The surface to be bound on this GNAT-family acetyltransferase from Dokdonia pacifica is largely helical and chemically mixed. Leucines and isoleucines lie among charged side chains of both signs, so a binder must cover greasy patches while accommodating their polar neighbours.

Target sequence: MSEIVSIKENTSSYDMIYQHLKNVEGLYVPPLSTYVNLEDYSHKLSNKADTIEILFDNNLVGLAAYYNNDQYLYLSNISIEKEYLKRGYGTILINRLIEKSLLYKKKILLEVNKGNTKAIKFYKKHGFMVHKTIDDSYEMCLQ

Starting nanobody, numbered sequentially rather than by an antibody scheme: EVQLVESGGGLVQAGGSLRLSCVASGITISNHLLAWYRQPPGNERDWVATILRGSTLYADSVKGRFTVSRDNAKNTLYLQMNSLEPEDTATYYCWDSRRIIWGQGTLVTVSS

Computed backbone of the complex, before any changes:
Amino acid sequence: MSEIVSIKENTSSYDMIYQHLKNVEGLYVPPLSTYVNLEDYSHKLSNKADTIEILFDNNLVGLAAYYNNDQYLYLSNISIEKEYLKRGYGTILINRLIEKSLLYKKKILLEVNKGNTKAIKFYKKHGFMVHKTIDDSYEMCLQ
Amino acid sequence: EVQLVESGGGLVQAGGSLRLSCVASGITISNHLLAWYRQPPGNERDWVATILRGSTLYADSVKGRFTVSRDNAKNTLYLQMNSLEPEDTATYYCWDSRRIIWGQGTLVTVSS
Repeated sequence: MSEIVSIKENTSSYDMIYQHLKNVEGLYVPPLSTYVNLEDYSHKLSNKADTIEILFDNNLVGLAAYYNNDQYLYLSNISIEKEYLKRGYGTILINRLIEKSLLYKKKILLEVNKGNTKAIKFYKKHGFMVHKTIDDSYEMCLQ
Repeated sequence: EVQLVESGGGLVQAGGSLRLSCVASGITISNHLLAWYRQPPGNERDWVATILRGSTLYADSVKGRFTVSRDNAKNTLYLQMNSLEPEDTATYYCWDSRRIIWGQGTLVTVSS
């Protein structure tokens, strides 16, 4: 029996990542494409980042993309397609990243726009705290 | 079939202690990332503690008071809660990241 939902790492192509980001970019505050080129960002993620992926029926519906830097893990993107929200997938993605943090013994850093109150609340309920303020954004940290 | 069952909740005075258990059945939880979350009355579920093998993480609000541990032979996750405060009142849930399942919850009420 084929699994309808699966959790994978580093298996998504540029095309899958690009299509996912295009589908979710309007859920960002501000929308993702207002401050990044989606093609360039998708290439960077597919070539340079590590990914934790939720696949539904072989389609990428949830993505956490992070960089394993010398000093810390940097969470560049965490997103879930609108139709798949409120199914606990965000909790899965963030905890898989926390697993990496524990294995690598590195803190997690991220940047989030101050106006994105939903994302800030999500990070806080998973143990992230505001570390500092940078212009229109917070830098948040776990540990 | 596959279940996580929390127990050990109850009514306790502030300053007291409780030990919560989460027994897994139908799955083996060794080497899984396991977590405790809690849901205060009328609020959303908040993270409390995480354990992966020997590594642990704690929410700032419970650090130094709560200890997460596990017994792989008993397929059980524990949360030792000391110096309890009324703000710790919540339903406590265990969670297994690999099977994406929650337990049913156990209620902890801390009276002043």

All structures and changes in binding described here come from computer prediction, with nothing measured at the bench.

At the outset, the nanobody's CDR3 lies against target Thr91 through Glu99, and its CDR2 covers Leu102 and Leu103. Framework residues Tyr37, Glu44 and Trp47 engage the target around Lys125 and His126. Each design makes one swap in the running best, initially this starting nanobody.

The first design, p.Leu52Val in CDR2, underperforms badly in silico. Leu52 rests against target Glu99, Leu102 and Leu103, whereas the valine variant cannot be placed reliably on the target. The shorter side chain may fail to reach that patch.

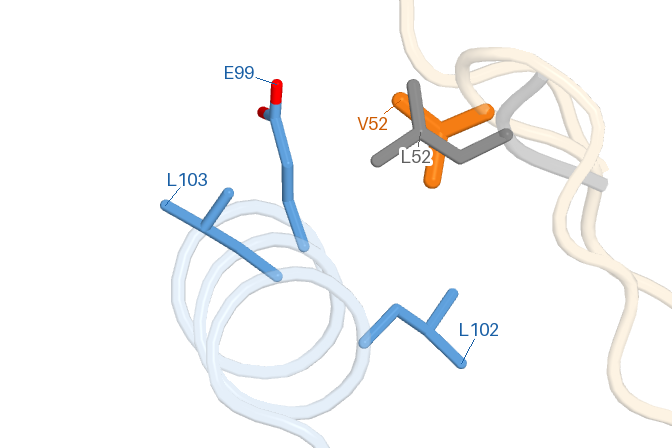
The p.Leu52Val swap near target Glu99, Leu102 and Leu103, with the old side chain gray, the new one orange and target residues blue. These views use one predicted model apiece and draw its polar contacts as dashes; the description keeps to bonds found in a majority of the models.

With p.Ser97Asn in CDR3, predicted binding is essentially unchanged. Serine only grazes target Arg96; asparagine leans on Asn95, while the binder's Trp95 loses its contact with that residue. Gain and loss may cancel, and serine stays.

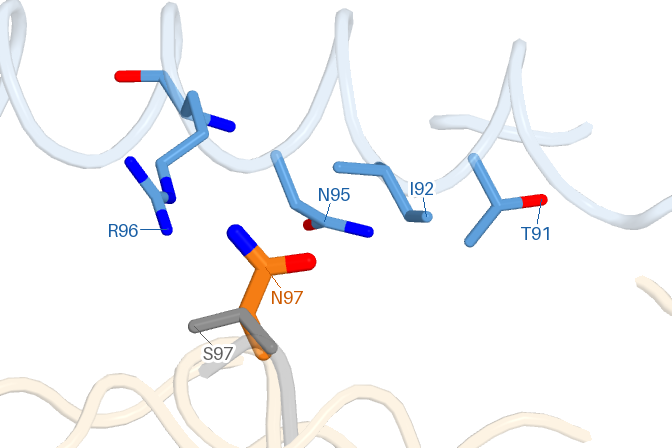
Position 97 with p.Ser97Asn, beside target Thr91, Ile92, Asn95 and Arg96.

Reversing a CDR3 charge through p.Arg98Glu ranks better, giving a new running best. Arginine forms a salt bridge with target Glu99 but also presses against the positive Arg96. Glutamate gives up the bridge and sits near the like-charged Glu99, and binder Leu57 loses contact with target Gln143. Relief of the repulsion with Arg96 plausibly outweighs these costs.

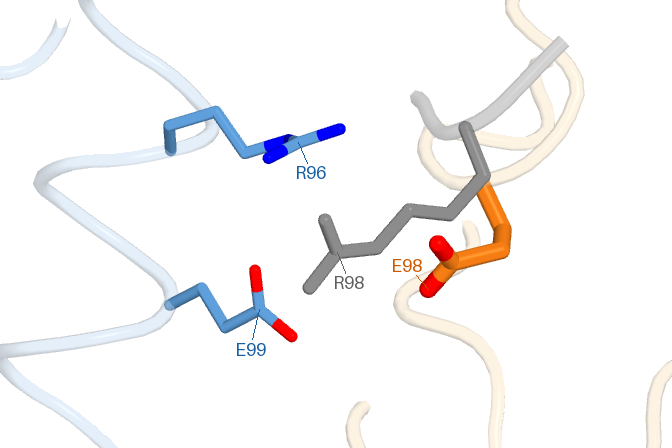
Target Arg96 and Glu99 around p.Arg98Glu.

Also in CDR3, p.Ile100Leu has a roughly neutral predicted effect. Both isomers contact target Ile92, offering similar hydrophobic bulk, and the running best keeps isoleucine.

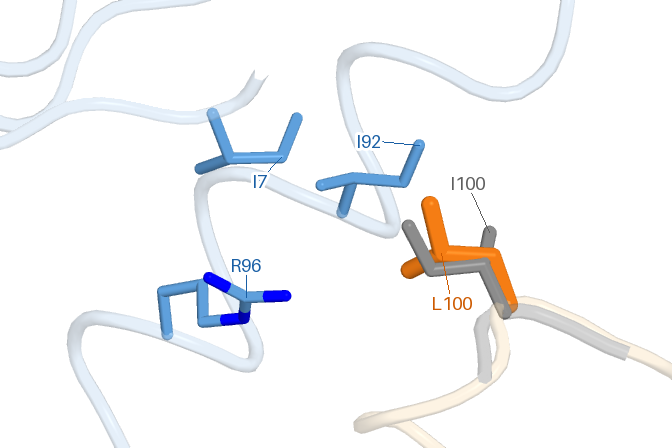
The p.Ile100Leu swap with target Ile7, Ile92 and Arg96.

The CDR3 swap p.Trp95Leu is predicted to destabilize the complex severely. The broad indole covers target Thr91, Ile92 and Asn95, while leucine merely brushes Thr91 and Asn95. Elsewhere, binder Leu33 loses target Ile98, and binder Leu57 trades Leu102 for Leu142, suggesting that the smaller side chain lets the nanobody shift.

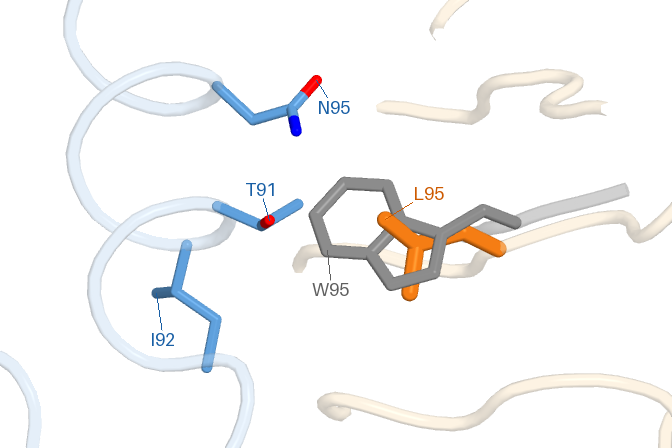
Target Thr91, Ile92 and Asn95 facing p.Trp95Leu.

At the same position, p.Trp95Tyr outperforms the running best in silico and takes its place. Tyrosine lets go of target Ile92 but holds Thr91 and Asn95, and binder Ser97 gains a hydrogen bond to Arg96 involving the backbone. A smaller ring may preserve the flat packing surface while letting the loop settle.

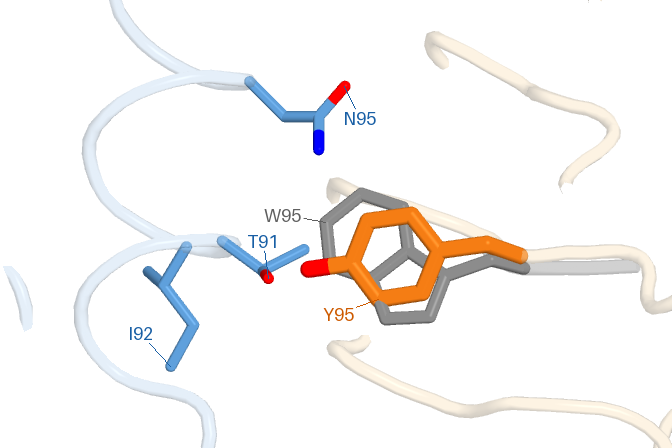
The p.Trp95Tyr swap beside target Thr91, Ile92 and Asn95.

Predicted binding is much weaker with p.Ser97Tyr. Where serine provides the backbone hydrogen bond to target Arg96, tyrosine leaves the nanobody without a dependable binding orientation. There is probably too little room for a ring.

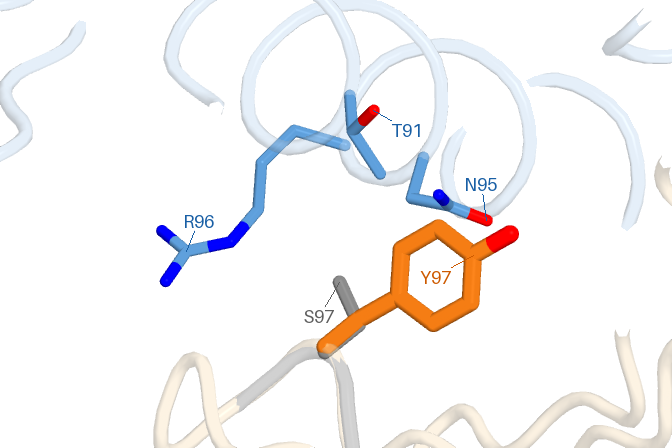
The p.Ser97Tyr variant overlaid on the earlier design's pose, with target Thr91, Asn95 and Arg96.

Next, p.Ile100Phe ranks far worse. In the running best, Ile100 touches both Ile7 and Ile92 of the target. Phenylalanine does too, but the bond from binder Ser97 to target Arg96 disappears, perhaps because the ring displaces the loop.

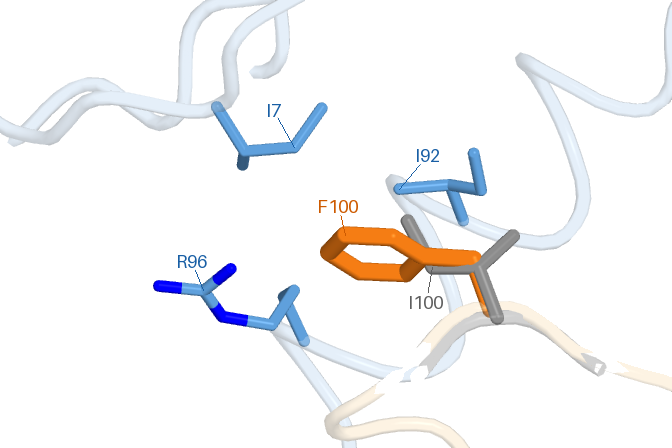
Target Ile7, Ile92 and Arg96 around p.Ile100Phe.

For p.Ile100Met, the predicted effect is strongly negative. Flexible methionine meets the same target residues as isoleucine, Ile7 and Ile92, so the contacts do not account for the drop.

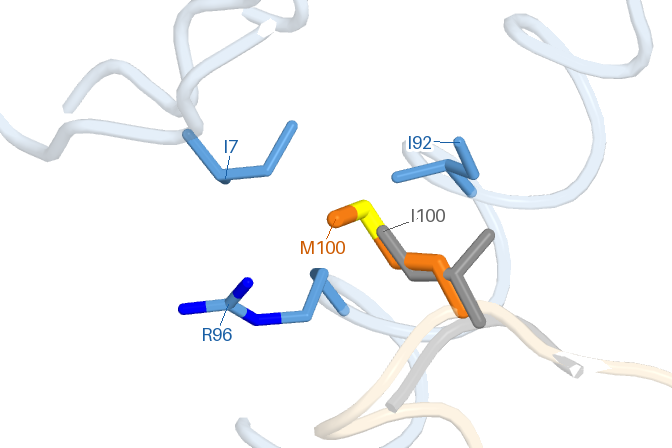
Position 100 with p.Ile100Met, near target Ile7, Ile92 and Arg96.

Adding a methyl group with p.Ser97Thr makes predicted binding much weaker. Threonine lies against target Asn95 and Arg96 but lacks serine's backbone hydrogen bond to Arg96. Its branch may disturb the local geometry, and the new packing apparently does not compensate.

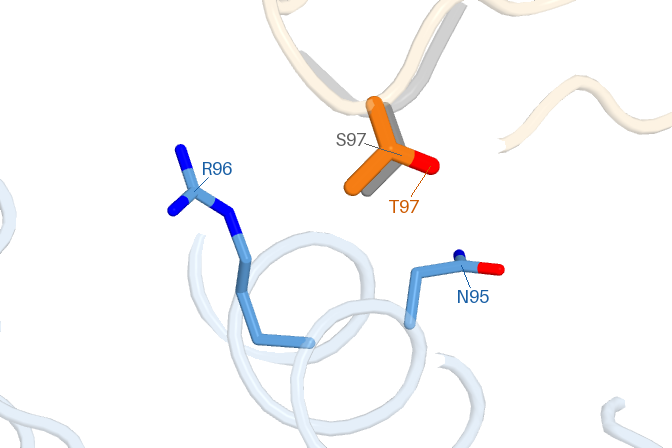
The p.Ser97Thr swap against target Asn95 and Arg96.

Back in CDR2, p.Leu52Ile underperforms by a wide margin in silico. Leucine here covers target Leu102 and Leu103, yet its isomer yields no trustworthy complex. Isoleucine, like valine, branches at the beta carbon, so shape may matter more than a simple loss of size.

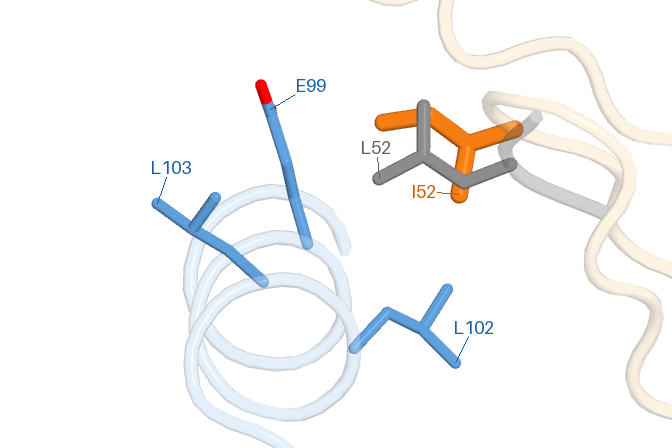
Target Glu99, Leu102 and Leu103 beside p.Leu52Ile.

Repeated now that the binder carries Tyr95, p.Ile100Leu ranks far worse. Both side chains contact target Ile7 and Ile92, which leaves the loss unexplained. Since this swap was neutral alongside Trp95, tolerance at one position seems to depend on the rest of the loop.

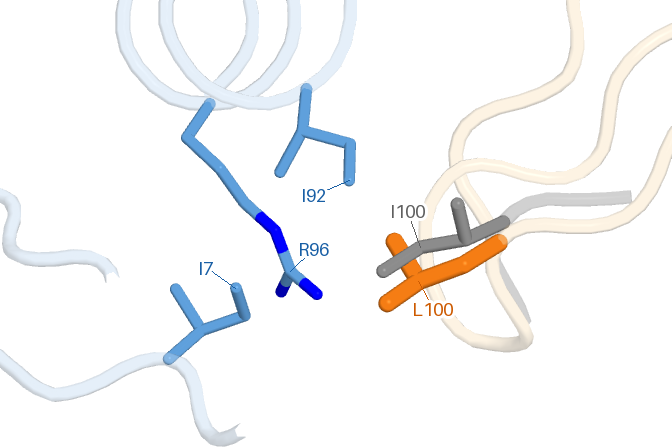
The p.Ile100Leu swap in the Tyr95 background, with target Ile7, Ile92 and Arg96.

The CDR2 swap p.Thr50Gln is predicted to destabilize the complex greatly. Threonine makes only glancing contact with target Ile98 and Leu102, and with glutamine no clear docking arrangement emerges. A longer, polar side chain may crowd these hydrophobic residues.

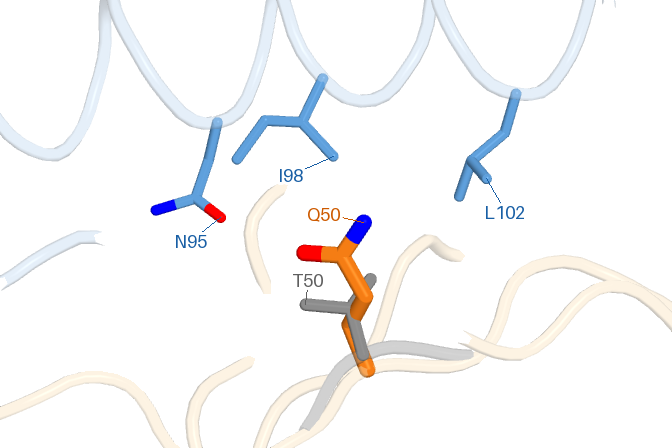
The p.Thr50Gln variant overlaid on the earlier design's pose, with target Asn95, Ile98 and Leu102.

With p.Tyr95Met, predicted binding is far weaker. Tyrosine sits on target Thr91 and Asn95, whereas the methionine variant finds no convincing placement. Together with the leucine result, this suggests that the position needs an aromatic face.

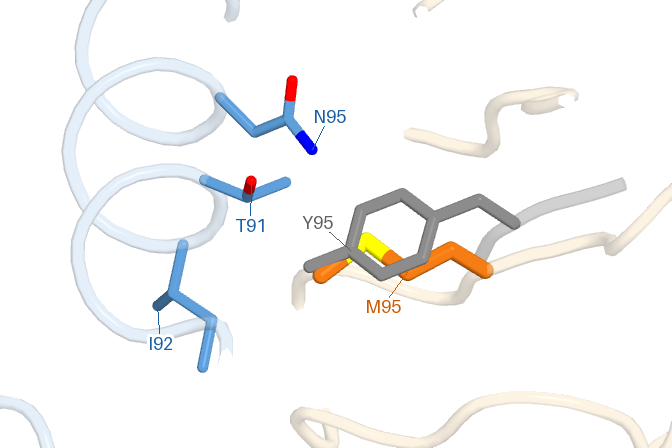
Target Thr91, Ile92 and Asn95 around p.Tyr95Met.

The predicted effect of p.Leu52Phe is positive, and this design becomes the running best. Phenylalanine keeps leucine's contacts with target Leu102 and Leu103 and also reaches Glu99, as leucine did at the start. The ring probably covers more of the helix while avoiding the beta branch of valine and isoleucine.

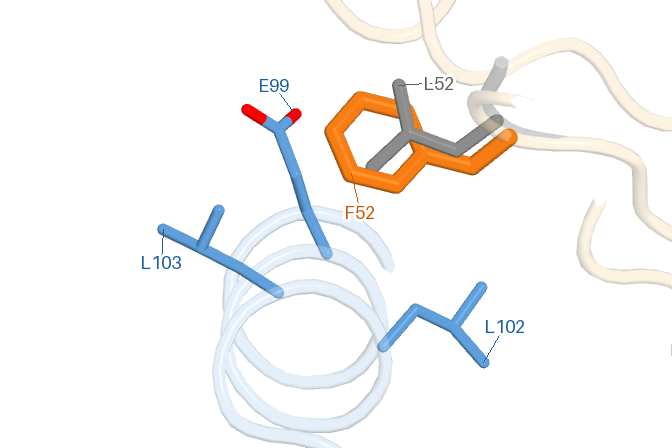
The p.Leu52Phe swap with target Glu99, Leu102 and Leu103.

The best design overall combines p.Leu52Phe, p.Trp95Tyr and p.Arg98Glu. It ranks far better than the starting nanobody, and its interface is predicted with confidence.

Final sequence: EVQLVESGGGLVQAGGSLRLSCVASGITISNHLLAWYRQPPGNERDWVATIFRGSTLYADSVKGRFTVSRDNAKNTLYLQMNSLEPEDTATYYCYDSERIIWGQGTLVTVSS

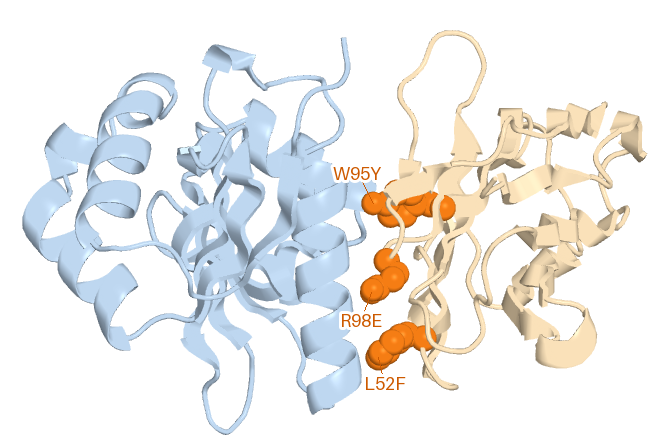
The whole final complex, with the target pale blue, the binder pale orange and the side chains that differ from the start as orange spheres.

Against this target, the predictions favor two aromatic anchors: binder Phe52 on target Glu99, Leu102 and Leu103, and binder Tyr95 on Thr91 and Asn95. Near target Arg96, they favor a small serine at binder position 97 and glutamate over arginine at 98, both making backbone hydrogen bonds to it in the final model. Isoleucine at 100 suits target Ile7 and Ile92.

The framework supplies further modelled contacts, untested by any swap. Binder Tyr37 hydrogen-bonds to target Asn95 and His126, Glu44 forms salt bridges with Lys121 and Lys125, and Trp47 pairs its backbone with that of Lys125.

The predictions argue against beta branching at binder position 52, aliphatic side chains at 95, glutamine at 50, and threonine or tyrosine at 97. Once Tyr95 is present, they also disfavor leucine, methionine and phenylalanine at 100, even though each touches the same target residues as isoleucine.